Target, a DUF7793 domain-containing protein from Zunongwangia (possibly one domain of it): MSIRDGILYITYKPIPELDLRAAKKIVAGRLIFQRHQSYPILCRIQHLKNISDQALDHFATKGSLMTSAVAILTNNDYDQSLALLFRDVHHPQVPVKLFKSELNALAFLQDYK

Starting antibody Fv: VH: QVQLVQSGAEVKKPGSSVKVSCKASGGTLSNSYVSWVRQAPGQGLEWMGWIRPTYGETNYAQKFQGRVIITADESSNTAYMELNSLKSEDTAVYYCAKWDPRNLRLSSPKSPSALDIWGQGTMVTVSS VL: DIVLTQTPLSLPVSLGDQASISCRSSQSVLESNGLSFFHWYLQKPGQSPKLLIYKVSNRYSGVPDRFSGSGSGTDFTLKISRVEAEDLGVYFCSQHLFVTHQTFGAGTKLELK

Backbone model:
Amino acid sequence: MSIRDGILYITYKPIPELDLRAAKKIVAGRLIFQRHQSYPILCRIQHLKNISDQALDHFATKGSLMTSAVAILTNNDYDQSLALLFRDVHHPQVPVKLFKSELNALAFLQDYK
Amino acid sequence: QVQLVQSGAEVKKPGSSVKVSCKASGGTLSNSYVSWVRQAPGQGLEWMGWIRPTYGETNYAQKFQGRVIITADESSNTAYMELNSLKSEDTAVYYCAKWDPRNLRLSSPKSPSALDIWGQGTMVTVSS
Amino acid sequence: DIVLTQTPLSLPVSLGDQASISCRSSQSVLESNGLSFFHWYLQKPGQSPKLLIYKVSNRYSGVPDRFSGSGSGTDFTLKISRVEAEDLGVYFCSQHLFVTHQTFGAGTKLELK
């Protein structure tokens, strides 16, 4: 995780199992890192597998805390499919948009700083 | 009750383009995934791509990448499929079909996640 | 791409017979969330395909209970307990990631002997 120019950058890499317990730890760690400040988030997914339905719900609900918008950056159809499932089925409480280009993702996020 | 009504049959020459329309009535396309699927005479179904009209997002099957353009106009509640550089093997019936994810719960067995509403099909014939 | 192989390609029956159609995928269609986006469609002559069974085993609205779907992983089956005249046509299996990368089997023609 890093913050640059008022945007929070997160990369999700492959892990053996992303269940609710792991999702809770990730969200809690992000909130501590943000120090009670809200940011737009650039979220990069790199071959994320084995994510539970409950983990996705947690990201969509509690994972929206201190978040003004999310841009999800994907480079393959599997990760894109997961991101679409997150946005359209789990209904996160903030604007979420998908991109293949980091430049376009950052342009979207500028409106939410 | 949502219905998809497609534009009429077309006869085209090789090298030209075709644009097929798909108009929804009795509901909106805005909350849907709209897919295009074709069927050559006597052949099976072939997925071409989809659009998410609310976000303008598209995805195309690799076979059609560079030749197909899928668009939507929310104000007219209409989706479009344009196929360029037509060849005789593009002779087929072209279907639009949709699915609405708004009420889908992944754990719910009663929420369809499949193309449940289909247009009537549009015959496109490519011949010299 | 995931290839779906249907067998048989042609299934001659008498009315009242039990029918069984098989579809095998080249890769598992089980998503990380435990769901399989695997469906069956029926196309009657001169008509558009119609959704028959969704998410492996769920009958779509208006589909008679003589139709049943089963399977998991790579092997899926559609059964008709007693074939009626309105059941004749071509049956397609289908799979997709959430909404992307959709493929179809080649179809099975259910026809009278």

The site was mostly helical, centered on target residues D77 to H90, with a second patch around D53. It mixed nonpolar side chains (L82, L84, L85, V89) with charged ones (D77, R87, D88). Numbering is sequential along each chain; binder residues are labeled VH or VL, and all others are the target's. All structures and affinity changes here were computed, not measured.

## Trial 1

VH Y55H + VL G34I was expected to enhance affinity and became the baseline. In CDR-H2, histidine lay against R87 as tyrosine had. In CDR-L1, isoleucine grazed I51 and L85, where glycine had made no lasting contact. VL S32 left N50, while VL L35 settled onto Y78, S81 and L82. That added packing may have helped, but neither mutation was tested alone.

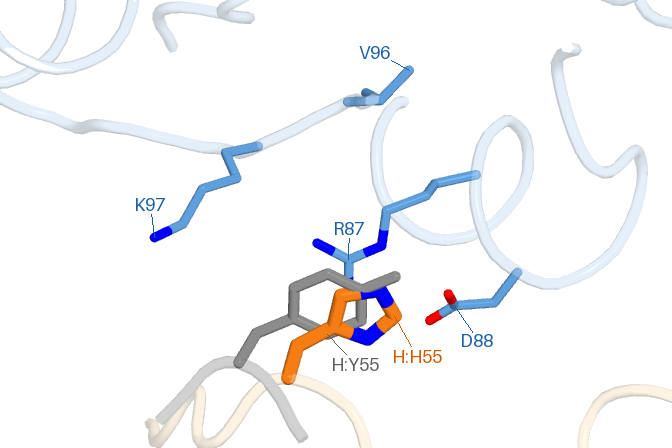
VH Y55H with target R87 and D88, showing the old side chain in gray, the new in orange and target residues in blue. Here and below, any dashes link polar atoms that lie close in one sampled model; the discussion ignores those that don't recur across predictions.

## Trial 2

VH W50F + VL L35W left predicted affinity essentially unchanged and was not kept. In CDR-H2, phenylalanine preserved the packing against L84. The VL tryptophan retained Y78, L82 and L85 but exchanged S81 for K49. New hydrogen bonds to Q80 and S81 elsewhere brought no net benefit.

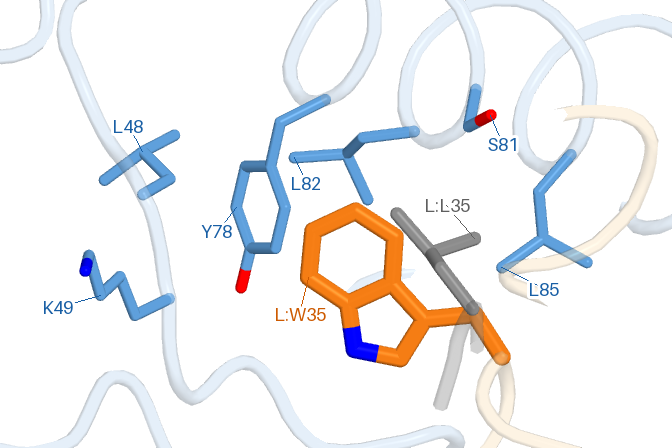
VL L35W with target K49, Y78, S81, L82 and L85.

## Trial 3

VH Y33A + VL S32E was expected to reduce affinity sharply. VH Y33, in CDR-H1, had hydrogen-bonded to D88, which alanine cannot do with its side chain. The glutamate only brushed K49, where serine had had no stable partner. The lost bond was the likelier cause, though the pair left this open.

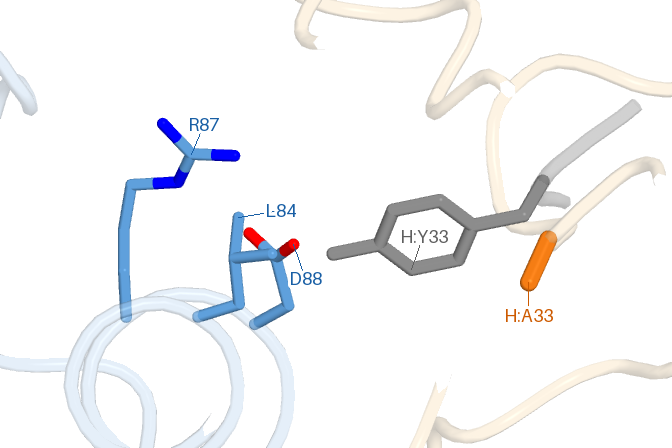
VH Y33A with target L84, R87 and D88.

## Trial 4

On its own, VL L35Y lowered predicted affinity. Tyrosine kept L82 and L85, packed against I51 and hydrogen-bonded to its backbone, but gave up Y78 and S81. The new bond apparently did not repay leucine's fit along the helix.

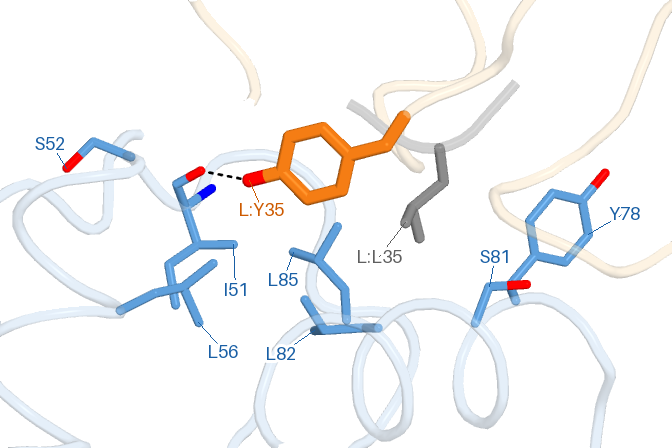
VL L35Y with target I51, Y78, S81, L82 and L85.

## Trial 5

A large loss of affinity was expected from VH Y33N + VL L35W. The complex could not be modeled reliably, so the fate of the D88 hydrogen bond and the VL L35 packing was unknown. Since the tryptophan had been tolerated in trial 2, suspicion fell on the asparagine.

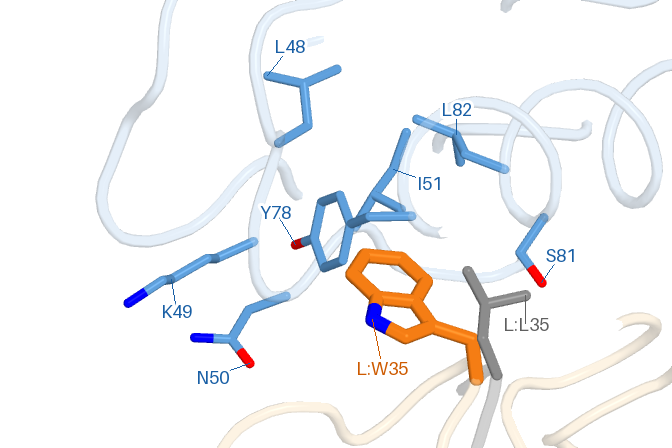
VL L35W with target K49, I51, Y78, S81 and L82.

## Trial 6

With VH W50H + VL F98H, predicted affinity fell steeply. VH W50 had covered L84, and VL F98, in CDR-L3, had covered S81, L84 and L85. Smaller, more polar rings plausibly suited this leucine-rich surface poorly, but there was no trustworthy model to show the new contacts.

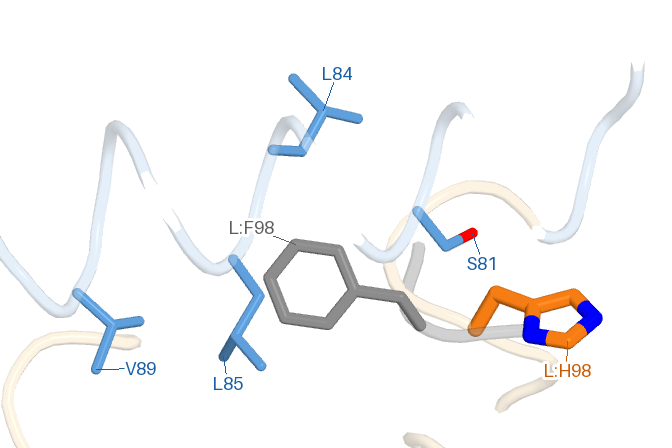
VL F98H with target S81, L84, L85 and V89.

## Trial 7

VH Y33Q alone was expected to reduce affinity greatly. Glutamine can donate hydrogen bonds, yet it held no contact with D88 or any other target residue. VH W50 also left L84, and new packing by VH R105 and VL V99 did not compensate. Tyrosine's reach and rigidity probably mattered, consistent with trials 3 and 5.

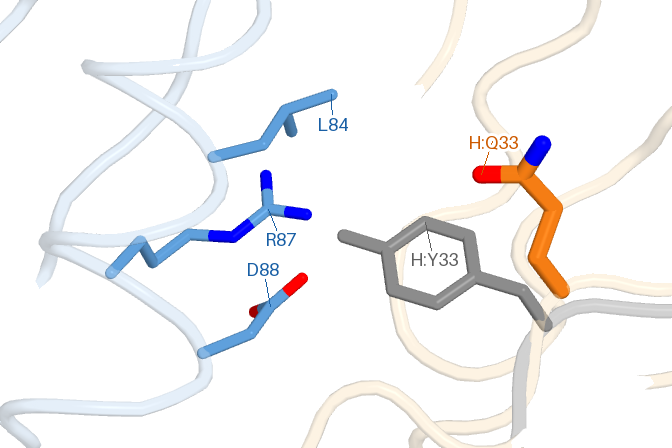
VH Y33Q with target L84, R87 and D88.

## Trial 8

For VH R52P, the predicted drop in affinity was severe. This CDR-H2 arginine had packed against D88 and formed a salt bridge with it, despite the nearby positive charge of R87. Proline made no lasting contact, and both VH H55 and VH E57 lost R87, suggesting a disturbance across the loop.

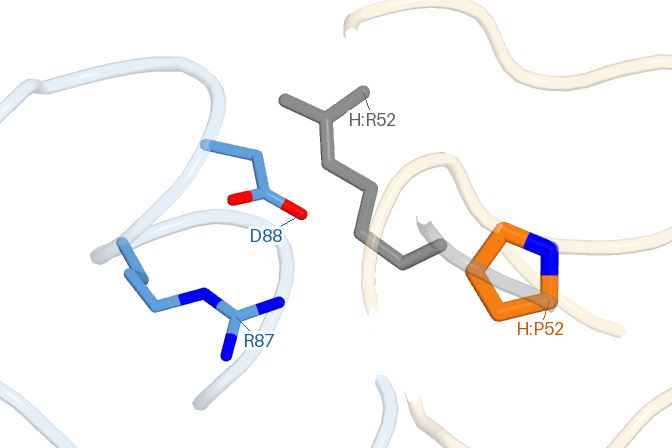
VH R52P with target R87 and D88.

## Trial 9

VH E57L + VH L106Y was expected to weaken binding considerably. Leucine removed the charge that had paired CDR-H2 with R87, while tyrosine added bulk where CDR-H3 had met D53 and L85. Either could have been responsible, and the modeled complex was too uncertain to say.

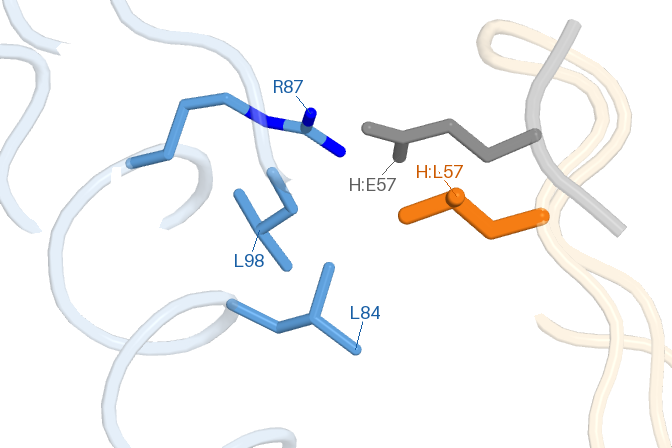
VH E57L with target L84, R87 and L98.

## Trial 10

VL L97N reduced predicted affinity. The CDR-L3 leucine had rested against D77, Y78 and S81; asparagine found no stable partner. VL I34 moved onto Y78 and S81, but VL L35 lost Y78 and L82, and VH W50 lost L84. Leucine's nonpolar bulk seemed to help seat its neighbors.

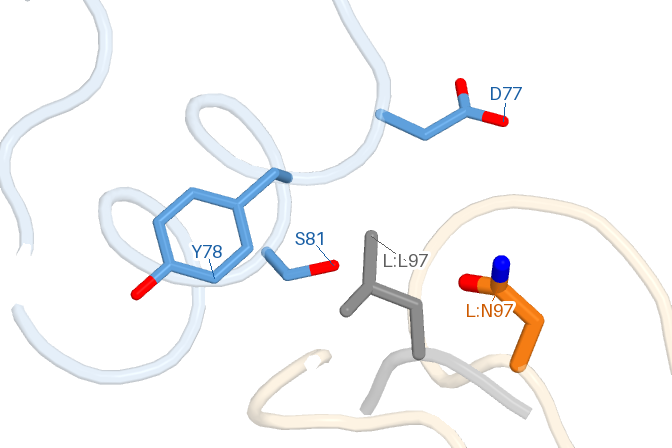
VL L97N with target D77, Y78 and S81.

## Trial 11

Lower affinity was also expected for VH L104I + VL L35Q. In CDR-H3, isoleucine kept leucine's contacts with L85 and V89. Glutamine kept Y78, S81 and L82 but lost L85. An amide on this largely nonpolar patch was the more plausible liability, though untested alone, and a new salt bridge from VH R105 to D53 did not rescue the pair.

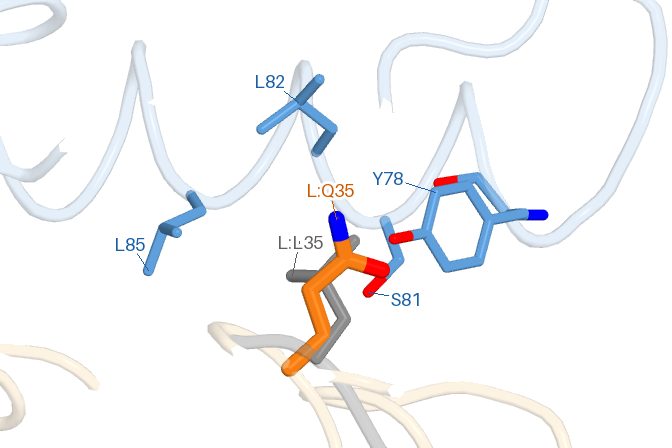
VL L35Q with target Y78, S81, L82 and L85.

## Trial 12

VH L104Y was expected to enhance affinity and was carried forward. Tyrosine stayed on L85 but lost V89 in this model, while VH R105 gained packing against D53. The broader ring may have fitted better, but the contacts did not explain the gain: that VH R105 contact had also appeared in unfavorable trials.

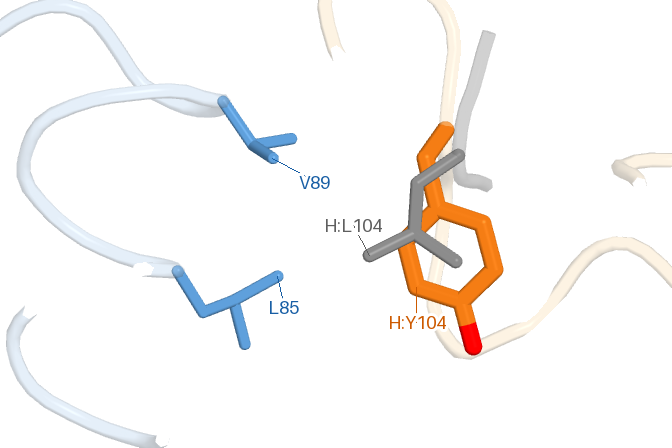
VH L104Y with target L85 and V89.

## Trial 13

Predicted affinity dropped markedly with VL L97P. Proline kept D77 but lost Y78, and VL T100 picked up Q80. As with asparagine, losing leucine's hold on Y78 probably hurt, and proline may also have strained CDR-L3.

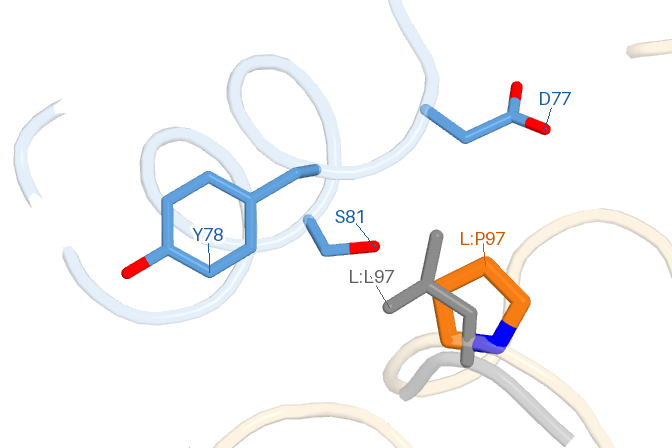
VL L97P with target D77, Y78 and S81.

## Trial 14

VH E57D + VL H101N raised predicted affinity and became the new baseline. Aspartate preserved the salt bridge to R87. In CDR-L3, asparagine kept histidine's hydrogen bond to D77, though not its packing. VH H55 gained a hydrogen bond to D88. The shorter acid may have drawn CDR-H2 closer, but the two contributions could not be separated.

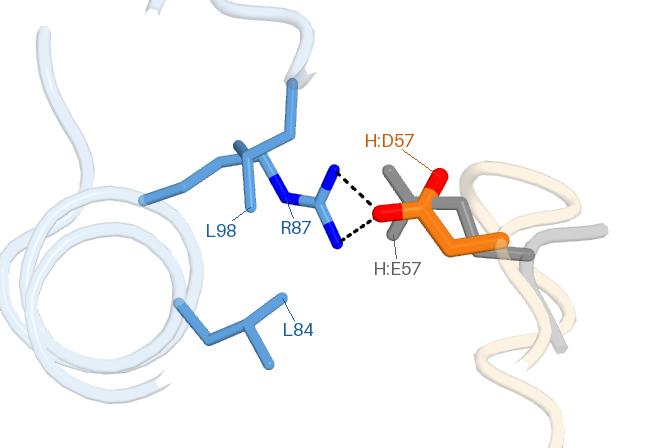
VH E57D with target L84, R87 and L98.

## Trial 15

VH R52I was expected to reduce affinity. Isoleucine packed against L84 and removed the like charge near R87, but abandoned D88. VL N101 gained packing on D77. As with proline, the salt bridge appeared to be worth more than relief from repulsion.

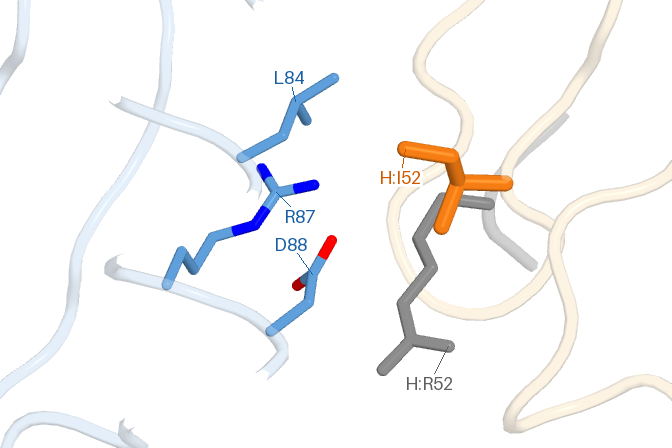
VH R52I with target L84, R87 and D88.

## Trial 16

VH R52I + VH Y104L likewise lowered predicted affinity. Isoleucine again traded D88 for L84. The restored leucine touched only L85, whereas the baseline tyrosine now reached both L85 and V89. With VH R52I already unfavorable alone, the reversion's own cost was unclear.

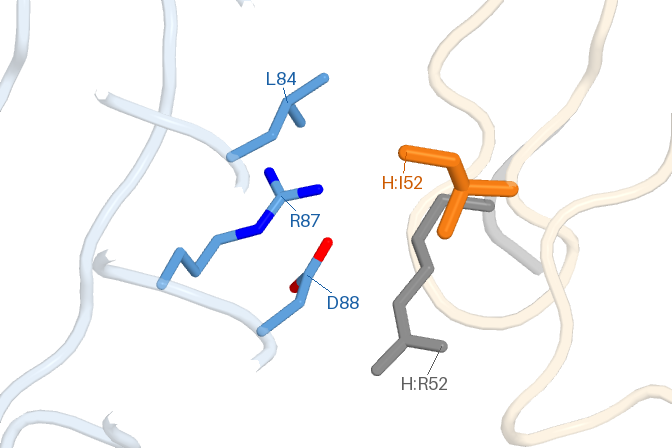
VH R52I with target L84, R87 and D88.

## The final design

The best design was the baseline from trial 14, carrying VH Y55H + E57D + L104Y and VL G34I + H101N. Its interface was modeled with confidence, and its expected affinity was far above the starting design's.

Final sequence: VH: QVQLVQSGAEVKKPGSSVKVSCKASGGTLSNSYVSWVRQAPGQGLEWMGWIRPTHGDTNYAQKFQGRVIITADESSNTAYMELNSLKSEDTAVYYCAKWDPRNYRLSSPKSPSALDIWGQGTMVTVSS VL: DIVLTQTPLSLPVSLGDQASISCRSSQSVLESNILSFFHWYLQKPGQSPKLLIYKVSNRYSGVPDRFSGSGSGTDFTLKISRVEAEDLGVYFCSQHLFVTNQTFGAGTKLELK

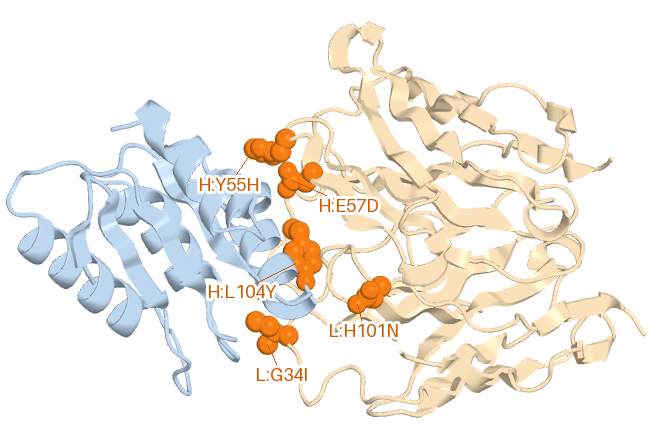
The final complex, with the target in pale blue, the binder in pale orange and side chains that differ from the start as orange spheres.

## What this target wants

At the charged R87–D88 pair, the predictions favor complementary partners: tyrosine at VH 33 and arginine at VH 52 for D88, and an acid at VH 57 for R87. Histidine at VH 55 hydrogen-bonded to both in the final model.

Along the helix from Y78 to V89, they favor nonpolar or aromatic cover: leucines at VL 35 and VL 97, tyrosine at VH 104 and, on evidence from paired mutations, phenylalanine at VL 98 and tryptophan or phenylalanine at VH 50. Hydrogen bonds from VL N101 to D77, VH N59 to Q80, and VH L106 (backbone) and VH S107 to D53 completed the rim.

The predictions argue against replacing VH Y33 or VH R52, against proline at VH 52 or VL 97, and against asparagine at VL 97 or tyrosine at VL 35. New contacts elsewhere generally did not make up for losing a D88 partner or the packing on Y78.